The binder covers a patch of the flagellar assembly factor FliW where loops surround a few hydrophobic strand residues. The surface mixes aromatic and aliphatic side chains with polar groups and an exposed arginine.

Target sequence: MLQIQSKALGSCEIEEKQLIRFSNGLFGFESHTEFALLDAMQRPFYWLQSLRDIDISFLLINPYLFRSDYVLEVPDSDIEEIGAPDPDDILVFAIVTVPEDVREMTANLQGPVIINRRDSLGRQSIHLDPNWETRHRILGEADGKRDNAC

Starting binder, a 68-residue helical miniprotein: NNYLSDEEIEEALEIIEEKIKEAGDDEEKLQEVKELIFEVLDKATDRQEKKKLVLSGYLIIVQVRLNQ

In silico complex, binder last:
């Protein structure tokens, strides 16, 4: 068990497998190469907390939860960079932005964060399908028809 | 039955939004909002996934403010 500090969650104890190495960091944060993957206080969110700087953290969500048609399609070299894991061992996240009006929260579906859960290696990639948005409204209706069912 | 309808959750969300504005950085008020959010989440069903996602988003806002 390791002790870390999270600005969002305070002092946390984590297992070593929750320490994820990002050899090249994240886009715009390339010098941050070690993160803790934390459960948020409430599902479905996770925190990716920089071990270098307590003020740097990223809110993550599994994109499948609000876009059932989302499929990971990234360059094979990006998969090789995180240890060429079996598909079942790849965790896929989108970075979430939560504005003051929470109903307008967005996810970056073009820049997924992928994590090899077996080797604890991660990277941010660029989705091969250019139609995924960087600021996709999580509560917006991608198909427009879902509201009719509710 | 202890579960809330979609309309009741939407009403609760409006109350939560107002209470977050009123709380500002007040720790006691933010804790009260946090407790209200959990109470509403406990009364939501699995069919209310989008509503639960909004509630969880407000919880994120409150958690961040509490640790400022």
């Amino acid at each position: 068990m390791l002790q870390i500090q999270s600005k969002a969650l305070g002092s946390c104890e984590i297992e070593e497998k929750q320490l994820i190495r990002f050899s090249n960091g994240l886009f715009g944060f390339e010098s941050h190469t070690e993160f803790a993957l934390l459960d948020a206080m409430q599902r479905p969110f996770y925190w990716l907390q920089s071990l270098r700087d307590i003020d740097i953290s990223f809110l993550l969500i599994n994109p499948y939860l609000f876009r059932s048609d989302y499929v990971l399609e990234v360059p094979d070299s990006d998969i090789e960079e995180i240890g060429a894991p079996d598909p079942d061992d790849i965790l896929v996240f989108a970075i979430v932005t939560v504005p003051e009006d929470v109903r307008e929260m967005t996810a970056n579906l073009q820049g997924p964060v992928i994590i090899n859960r077996r080797d604890s290696l991660g990277r941010q990639s660029i989705h091969l399908d250019p139609n995924w948005e960087t600021r996709h409204r999580i509560l917006g209706e991608a198909d427009g028809k879902r509201d009719n069912a509710c | 039955n202890n579960y809330l309808s979609d309309e009741e959750i939407e009403e609760a969300l409006e109350i939560i939004e107002e209470k977050i504005k009123e709380a500002g950085d007040d720790e006691e008020k933010l804790q009260e909002v946090k407790e209200l959010i959990f109470e509403v989440l406990d009364k939501a069903t699995d069919r209310q996934e989008k509503k639960k996602l909004v509630l969880s988003g407000y919880l994120i806002i409150v958690q961040v403010r509490l640790n400022q």

Binder helix 3 lies along the target's F45, W47 and neighboring loops, helix 2 meets target M41 and Q42, and helix 1 forms salt bridges to target R103. All structures and binding outcomes here are predictions, with no experiment behind them. Every replacement is in the binder, and each mutant is built on and compared with the incumbent, the best design so far.

Introduced into the binder, L53N + V64A gives a predicted affinity that is severely compromised. In the incumbent, L53 rests against target P44, F45, M105 and L139, and V64, further along helix 3, meets target W47. The mutant cannot be placed reliably. A polar amide and a lone methyl probably cover these hydrophobic sites poorly, though their effects cannot be separated.

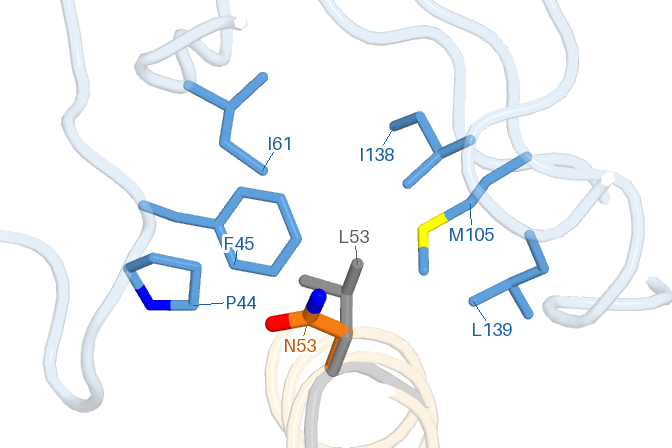
L53N laid onto the earlier pose near target P44, F45, M105 and L139, with the old side chain gray, the new one orange and target residues blue. Each close-up shows one of several predicted models, with close polar atoms joined by dashes; only those that persist from model to model count as bonds in the text.

With E17Y + L41H + V54Q + Q63L, the binder is expected to hold the target far less firmly. No dependable pose emerges. The replacements remove E17's salt bridge to target R103, put polar groups where L41 meets target Q42 and V54 meets target R103 and L139, and alter Q63 beside target M41. Lost nonpolar contact is one plausible cause.

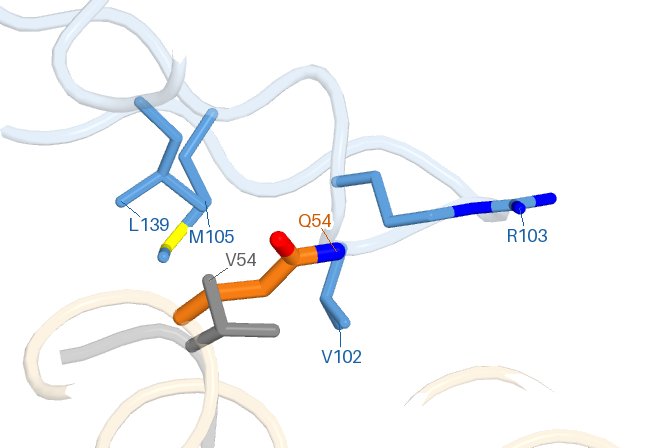
V54Q with target V102, R103, M105 and L139.

The modelled interaction made by K50F + Y58S + I60T + Q63W loses a great deal of strength against the incumbent. The original helix 3 residues contact target L139 (K50), V102 (Y58), F45, W47 and L59 (I60), and M41 (Q63). The new arrangement is uncertain, but small hydroxyl side chains at 58 and 60 may sacrifice hydrophobic contact that the added rings cannot replace.

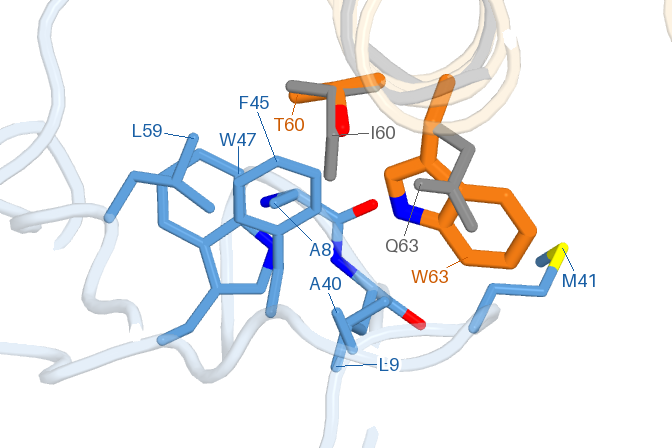
I60T and Q63W laid onto the earlier pose near target M41, F45, W47 and L59.

If L53E + I60T is tested, it should come out far behind the incumbent. Both original residues lean on target F45 and its hydrophobic neighbors, and the mutant has no trustworthy placement. Burying a carboxylate and a hydroxyl there would mean stripping away their water with little in return, a likely explanation.

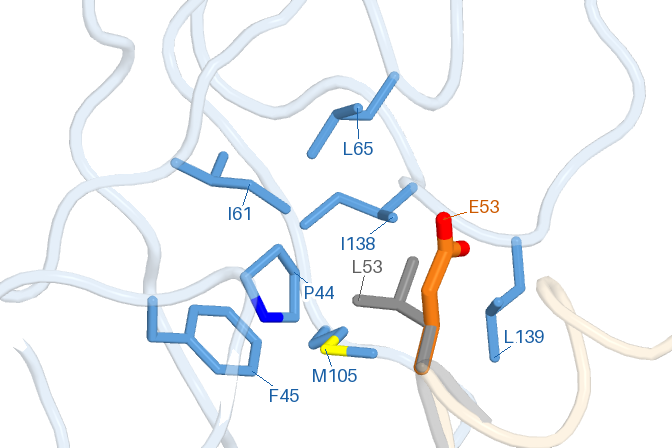
L53E laid onto the earlier pose near target P44, F45, M105 and L139.

With the incumbent as the baseline, Y58E + L59M sharply lowers predicted affinity. Binder Y58 lies against target V102, and binder L59 against target Q42. Exchanging a ring for a charge beside valine looks the harsher change, but the pose is unresolved and methionine may share the blame.

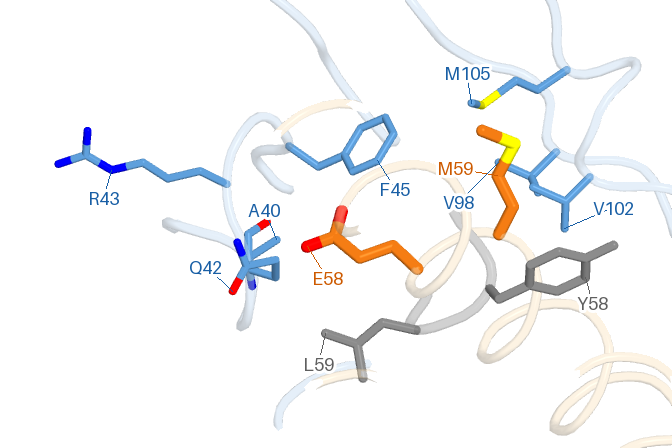
Y58E and L59M laid onto the earlier pose near target Q42, F45 and V102.

E17R + L59Y gives a computed affinity that is badly compromised. Arginine reverses the charge that paired with target R103, while tyrosine adds a rigid ring where leucine met target Q42. Repulsion and crowding are both possible, and no reliable structure is available to distinguish them.

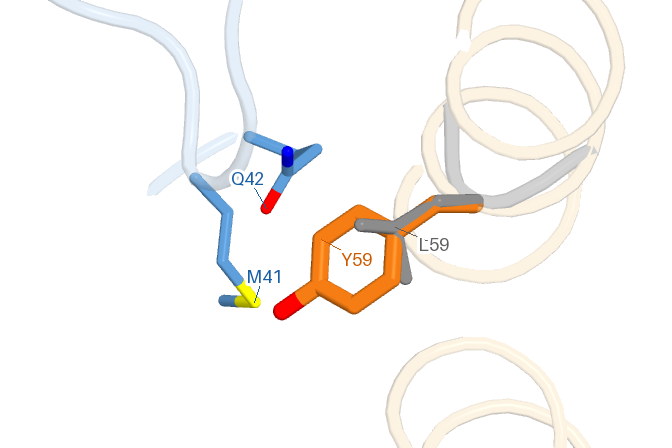
L59Y laid onto the earlier pose near target M41 and Q42.

With E17D + Q63L, the binder is predicted to hold the target much less firmly. Aspartate keeps the charge that faced target R103 on a shorter arm, and leucine removes the amide beside target M41. The mutant finds no convincing pose, and the old contacts do not explain so large a loss.

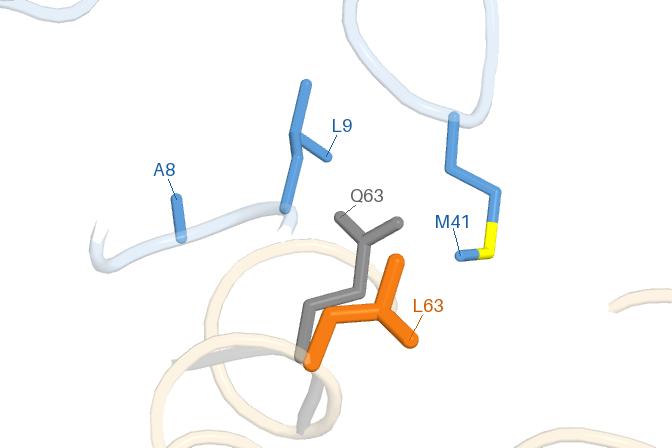
Q63L laid onto the earlier pose near target A8, L9 and M41.

The predicted interaction made by L13I + V54I gains strength over the incumbent. On helix 1, position 13 only grazes target R103 before and after. On helix 3, I54 keeps valine's partners, target R103 and L139. Its extra carbon may fit better between the arginine's aliphatic stem and the leucine, though unchanged contacts leave the cause open. Both replacements are carried forward.

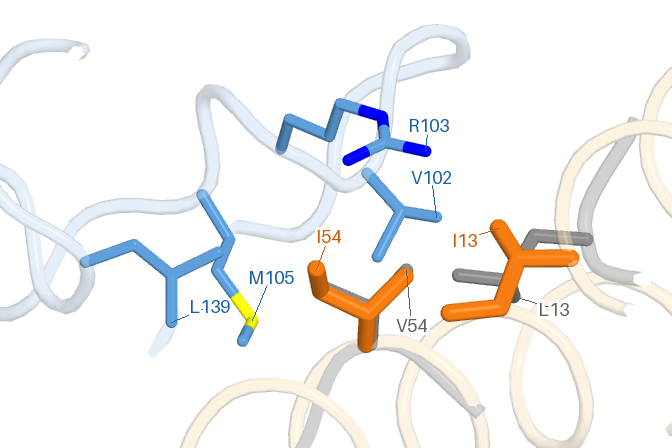
V54I and L13I with target V102, R103, M105 and L139.

If E17K + G57A is tested, it should come out ahead of the incumbent. K17 makes no lasting target contact, so the old salt bridge to R103 is dispensable in this combination. Where glycine only skimmed the surface, A57 settles against target F45, V102 and M105. Binder N67 also closes on target A8, while L53 loses target L139. Alanine plausibly fills a small gap and steadies helix 3, although its effect is not isolated. Both replacements join the incumbent.

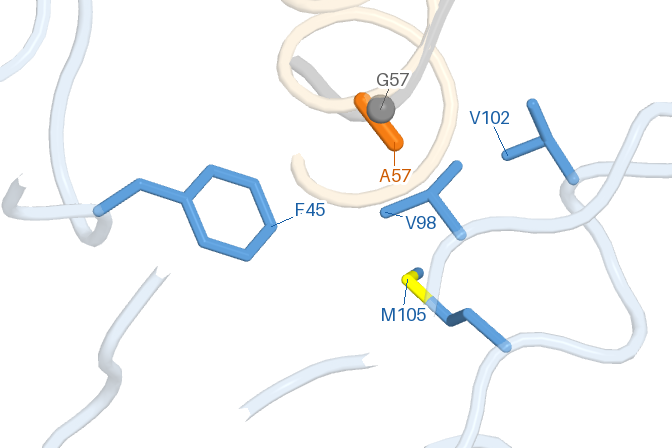
G57A with target F45, V98, V102 and M105.

Against that new baseline, I13V + I54V + I60T + V64L lowers predicted affinity. Position 13 remains marginal, but V54 now only brushes target R103 and L139, and T60 loses target F45 while keeping target W47 and L59. L64 adds target K7 and A8 to its W47 contact. That longer reach apparently fails to offset looser packing at 54 and 60.

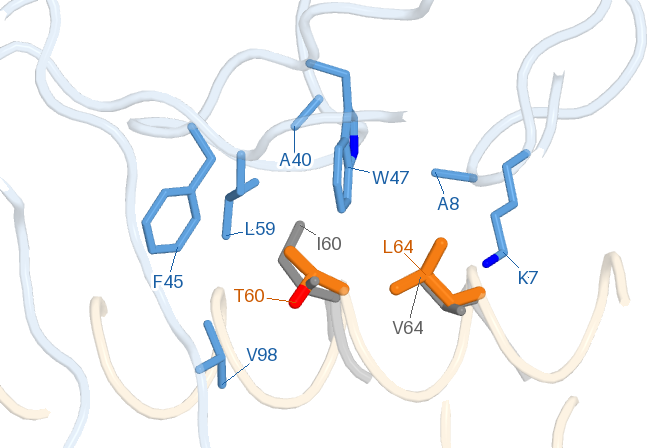
I60T and V64L with target K7, A8, F45, W47 and L59.

Introduced into the binder, E10Q + A57M leaves modelled affinity heavily compromised. Q10 gives up the helix 1 salt bridge to target R103. M57 keeps alanine's partners and extends to target I138 and L139. Binder I60 and I61 gain contacts too, but K50 loses target L139, L53 loses target M105 and I54 loses target R103. Methionine may be displacing its neighbors, or the missing charge may be the main cost.

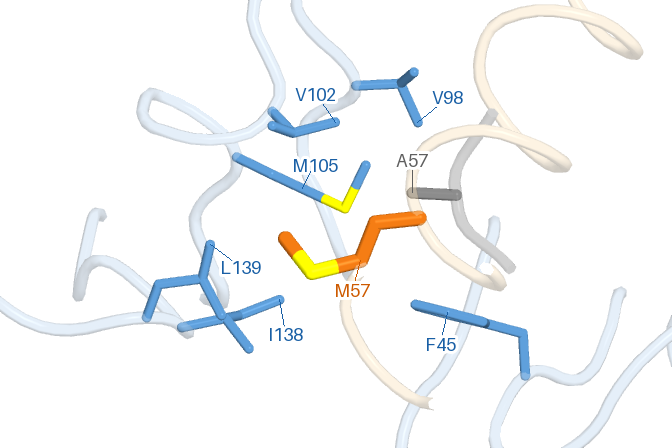
A57M with target F45, V102, M105, I138 and L139.

With K34E + S56W + L59M + I61M, the binder is expected to hold the target less firmly. W56 retains serine's hydrogen bond to the target R43 backbone and spreads across target M41 through F45, while binder Q63 gains a hydrogen bond to target Q42. However, E34 leaves target M41, M59 leaves target M41 and Q42, and M61 trades target V98 for a faint touch on V102. Binder L53 also loses target F45 and M105, suggesting that the large ring gains contact at its neighbors' expense.

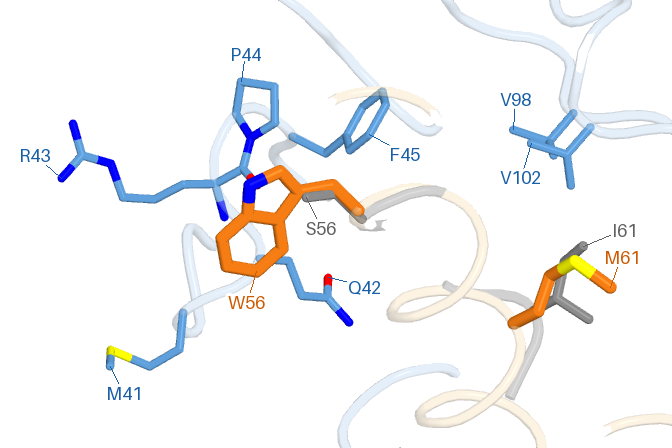
S56W and I61M with target M41, Q42, R43, P44, F45, V98 and V102.

The computed interaction made by D6Q + K34F + L53Y + I54A is far weaker than the incumbent's, and its geometry is uncertain. D6 has no stable target contact to lose, whereas K34 meets target M41. Tyrosine may fit poorly in leucine's place against target P44, F45 and M105, and alanine probably cannot reach target R103 and L139 as I54 does.

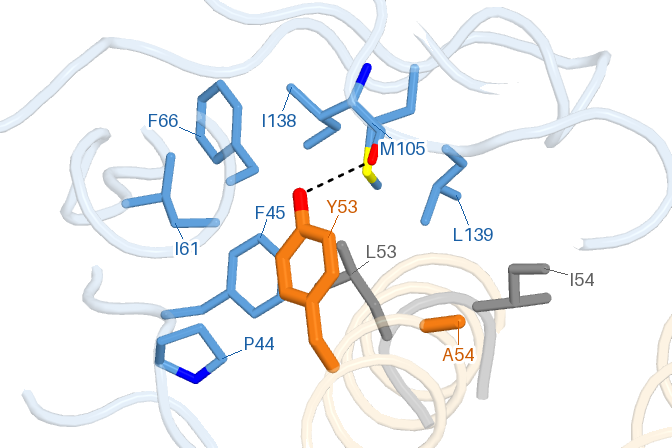
L53Y and I54A with target P44, F45, M105 and L139.

If I13F + F38V is tested, it should fall behind the incumbent. F13 turns a glancing contact with target R103 into a full one, but V38 on helix 2 loses target M41. Binder I54, S56 and A57 also lose target R103, Q42 and V102, respectively. The ring removed from helix 2 may matter more than the one added, or F13 may draw the arginine away from I54.

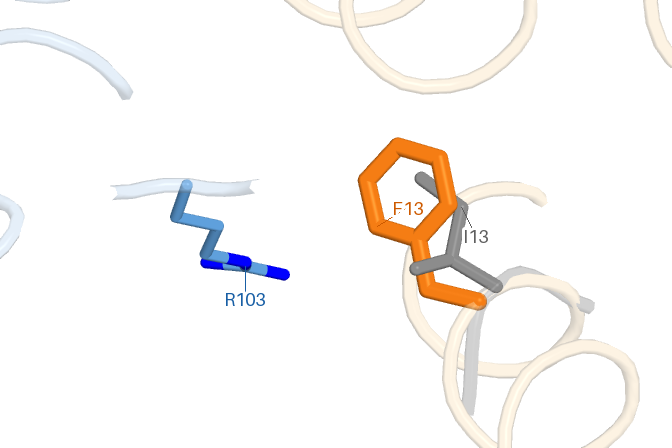
I13F with target R103.

With the incumbent as the baseline, I20V + K51F + K52R + I60V raises predicted affinity. Positions 20 and 51 stay clear of the target, and R52 gains only a light touch on target Q42. V60 keeps target F45, W47 and L59, whereas the similarly sized T60 lost F45, suggesting that this site values nonpolar character over length. Binder L59 loses target Q42, and N67 loses its packing against target A8. These contacts do not explain the gain, but all four replacements are kept.

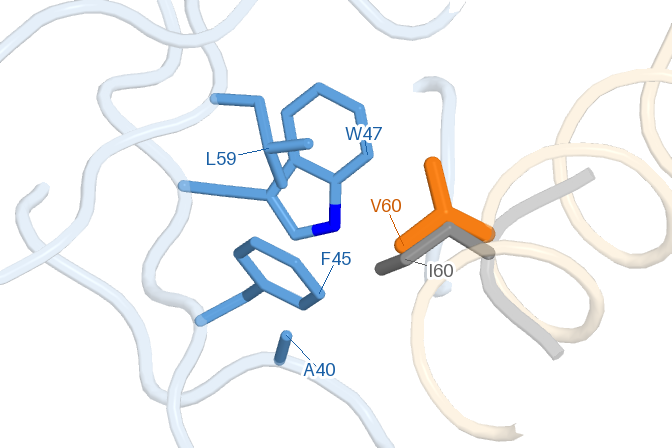
I60V with target A40, F45, W47 and L59.

I13V + K17R + K50A + S56H gives a predicted affinity that is severely compromised. V13 loses its slight contact with target R103, and A50 scarcely reaches target L139. K17 only skirted target D101, but R17 brings its positive charge close to target R103. H56 keeps the backbone hydrogen bond to target R43 while shifting from Q42 toward P44. Binder V60 picks up target Q42, yet K34 and L59 lose target M41, and L41 loses target Q42. Repulsion and crowding may both contribute.

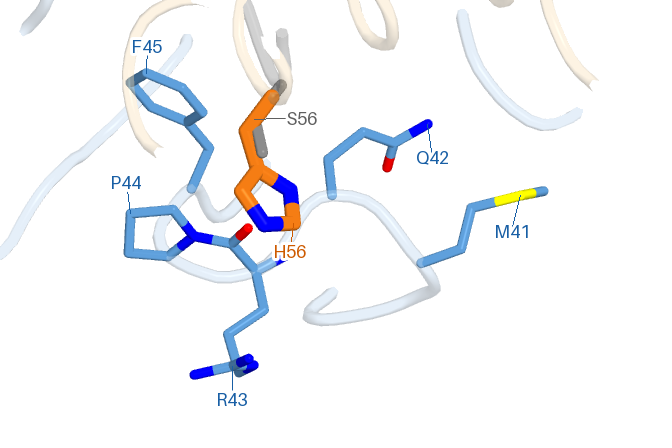
S56H with target M41, Q42, R43, P44 and F45.

With L53E + A57L, the binder is predicted to hold the target far less firmly. Both original residues sit against target F45 and M105, and the mutant cannot be positioned with confidence. Glutamate again brings charge to a hydrophobic site, while leucine may overfill the space that accommodates alanine.

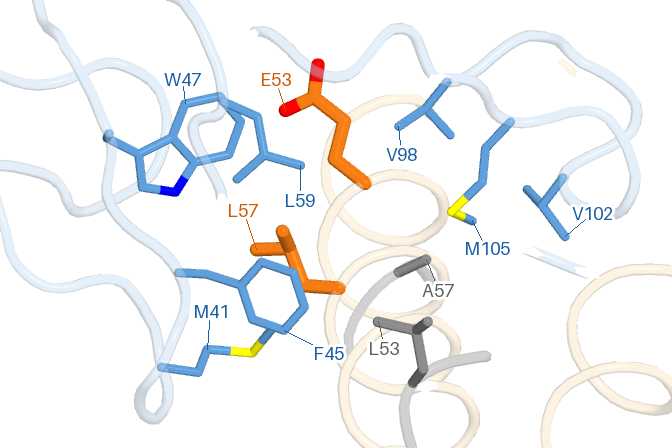
A57L and L53E with target F45, V98, V102 and M105.

The best design carries L13I + E17K + I20V + K51F + K52R + V54I + G57A + I60V. It is predicted to bind far better than the start, with a confidently modelled interface.

Final binder: NNYLSDEEIEEAIEIIKEKVKEAGDDEEKLQEVKELIFEVLDKATDRQEKFRLILSAYLVIVQVRLNQ

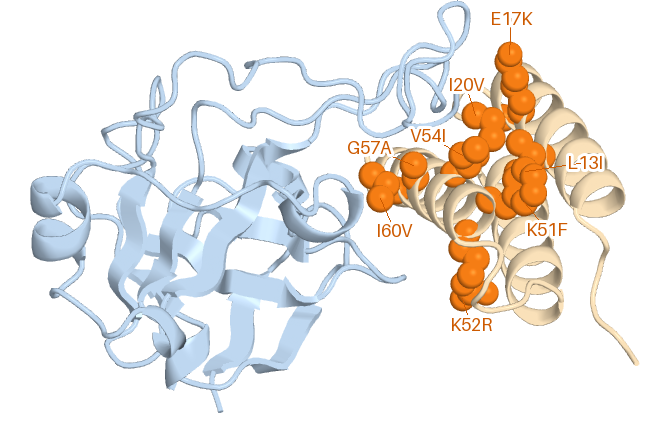
The final complex, with the target pale blue, the binder pale orange and side chains that differ from the start as orange spheres.

Because the replacements come in groups, each position's preference is an inference. The predictions favor a nonpolar face on binder helix 3: leucine at 53 against target P44, F45 and M105, isoleucine at 54 against target V102, R103 and L139, alanine at 57, and valine or isoleucine at 60 over target F45, W47 and L59. Binder Y58, I61 and V64 extend that face across target V102, V98 and W47.

Around it, the favored design keeps a small serine at 56, hydrogen-bonded to the target R43 backbone, and N67 bonded to the target A8 backbone. Binder K34, F38, L41, L59 and Q63 enclose target M41 and Q42, K50 meets target L139, and E10 and E14 form salt bridges with target R103. The predictions disfavor designs with polar groups at 53, 54 or 60, bulk at 56 or 57, or arginine at 17 near target R103. They favor compact hydrophobic side chains that fit without displacing their neighbors.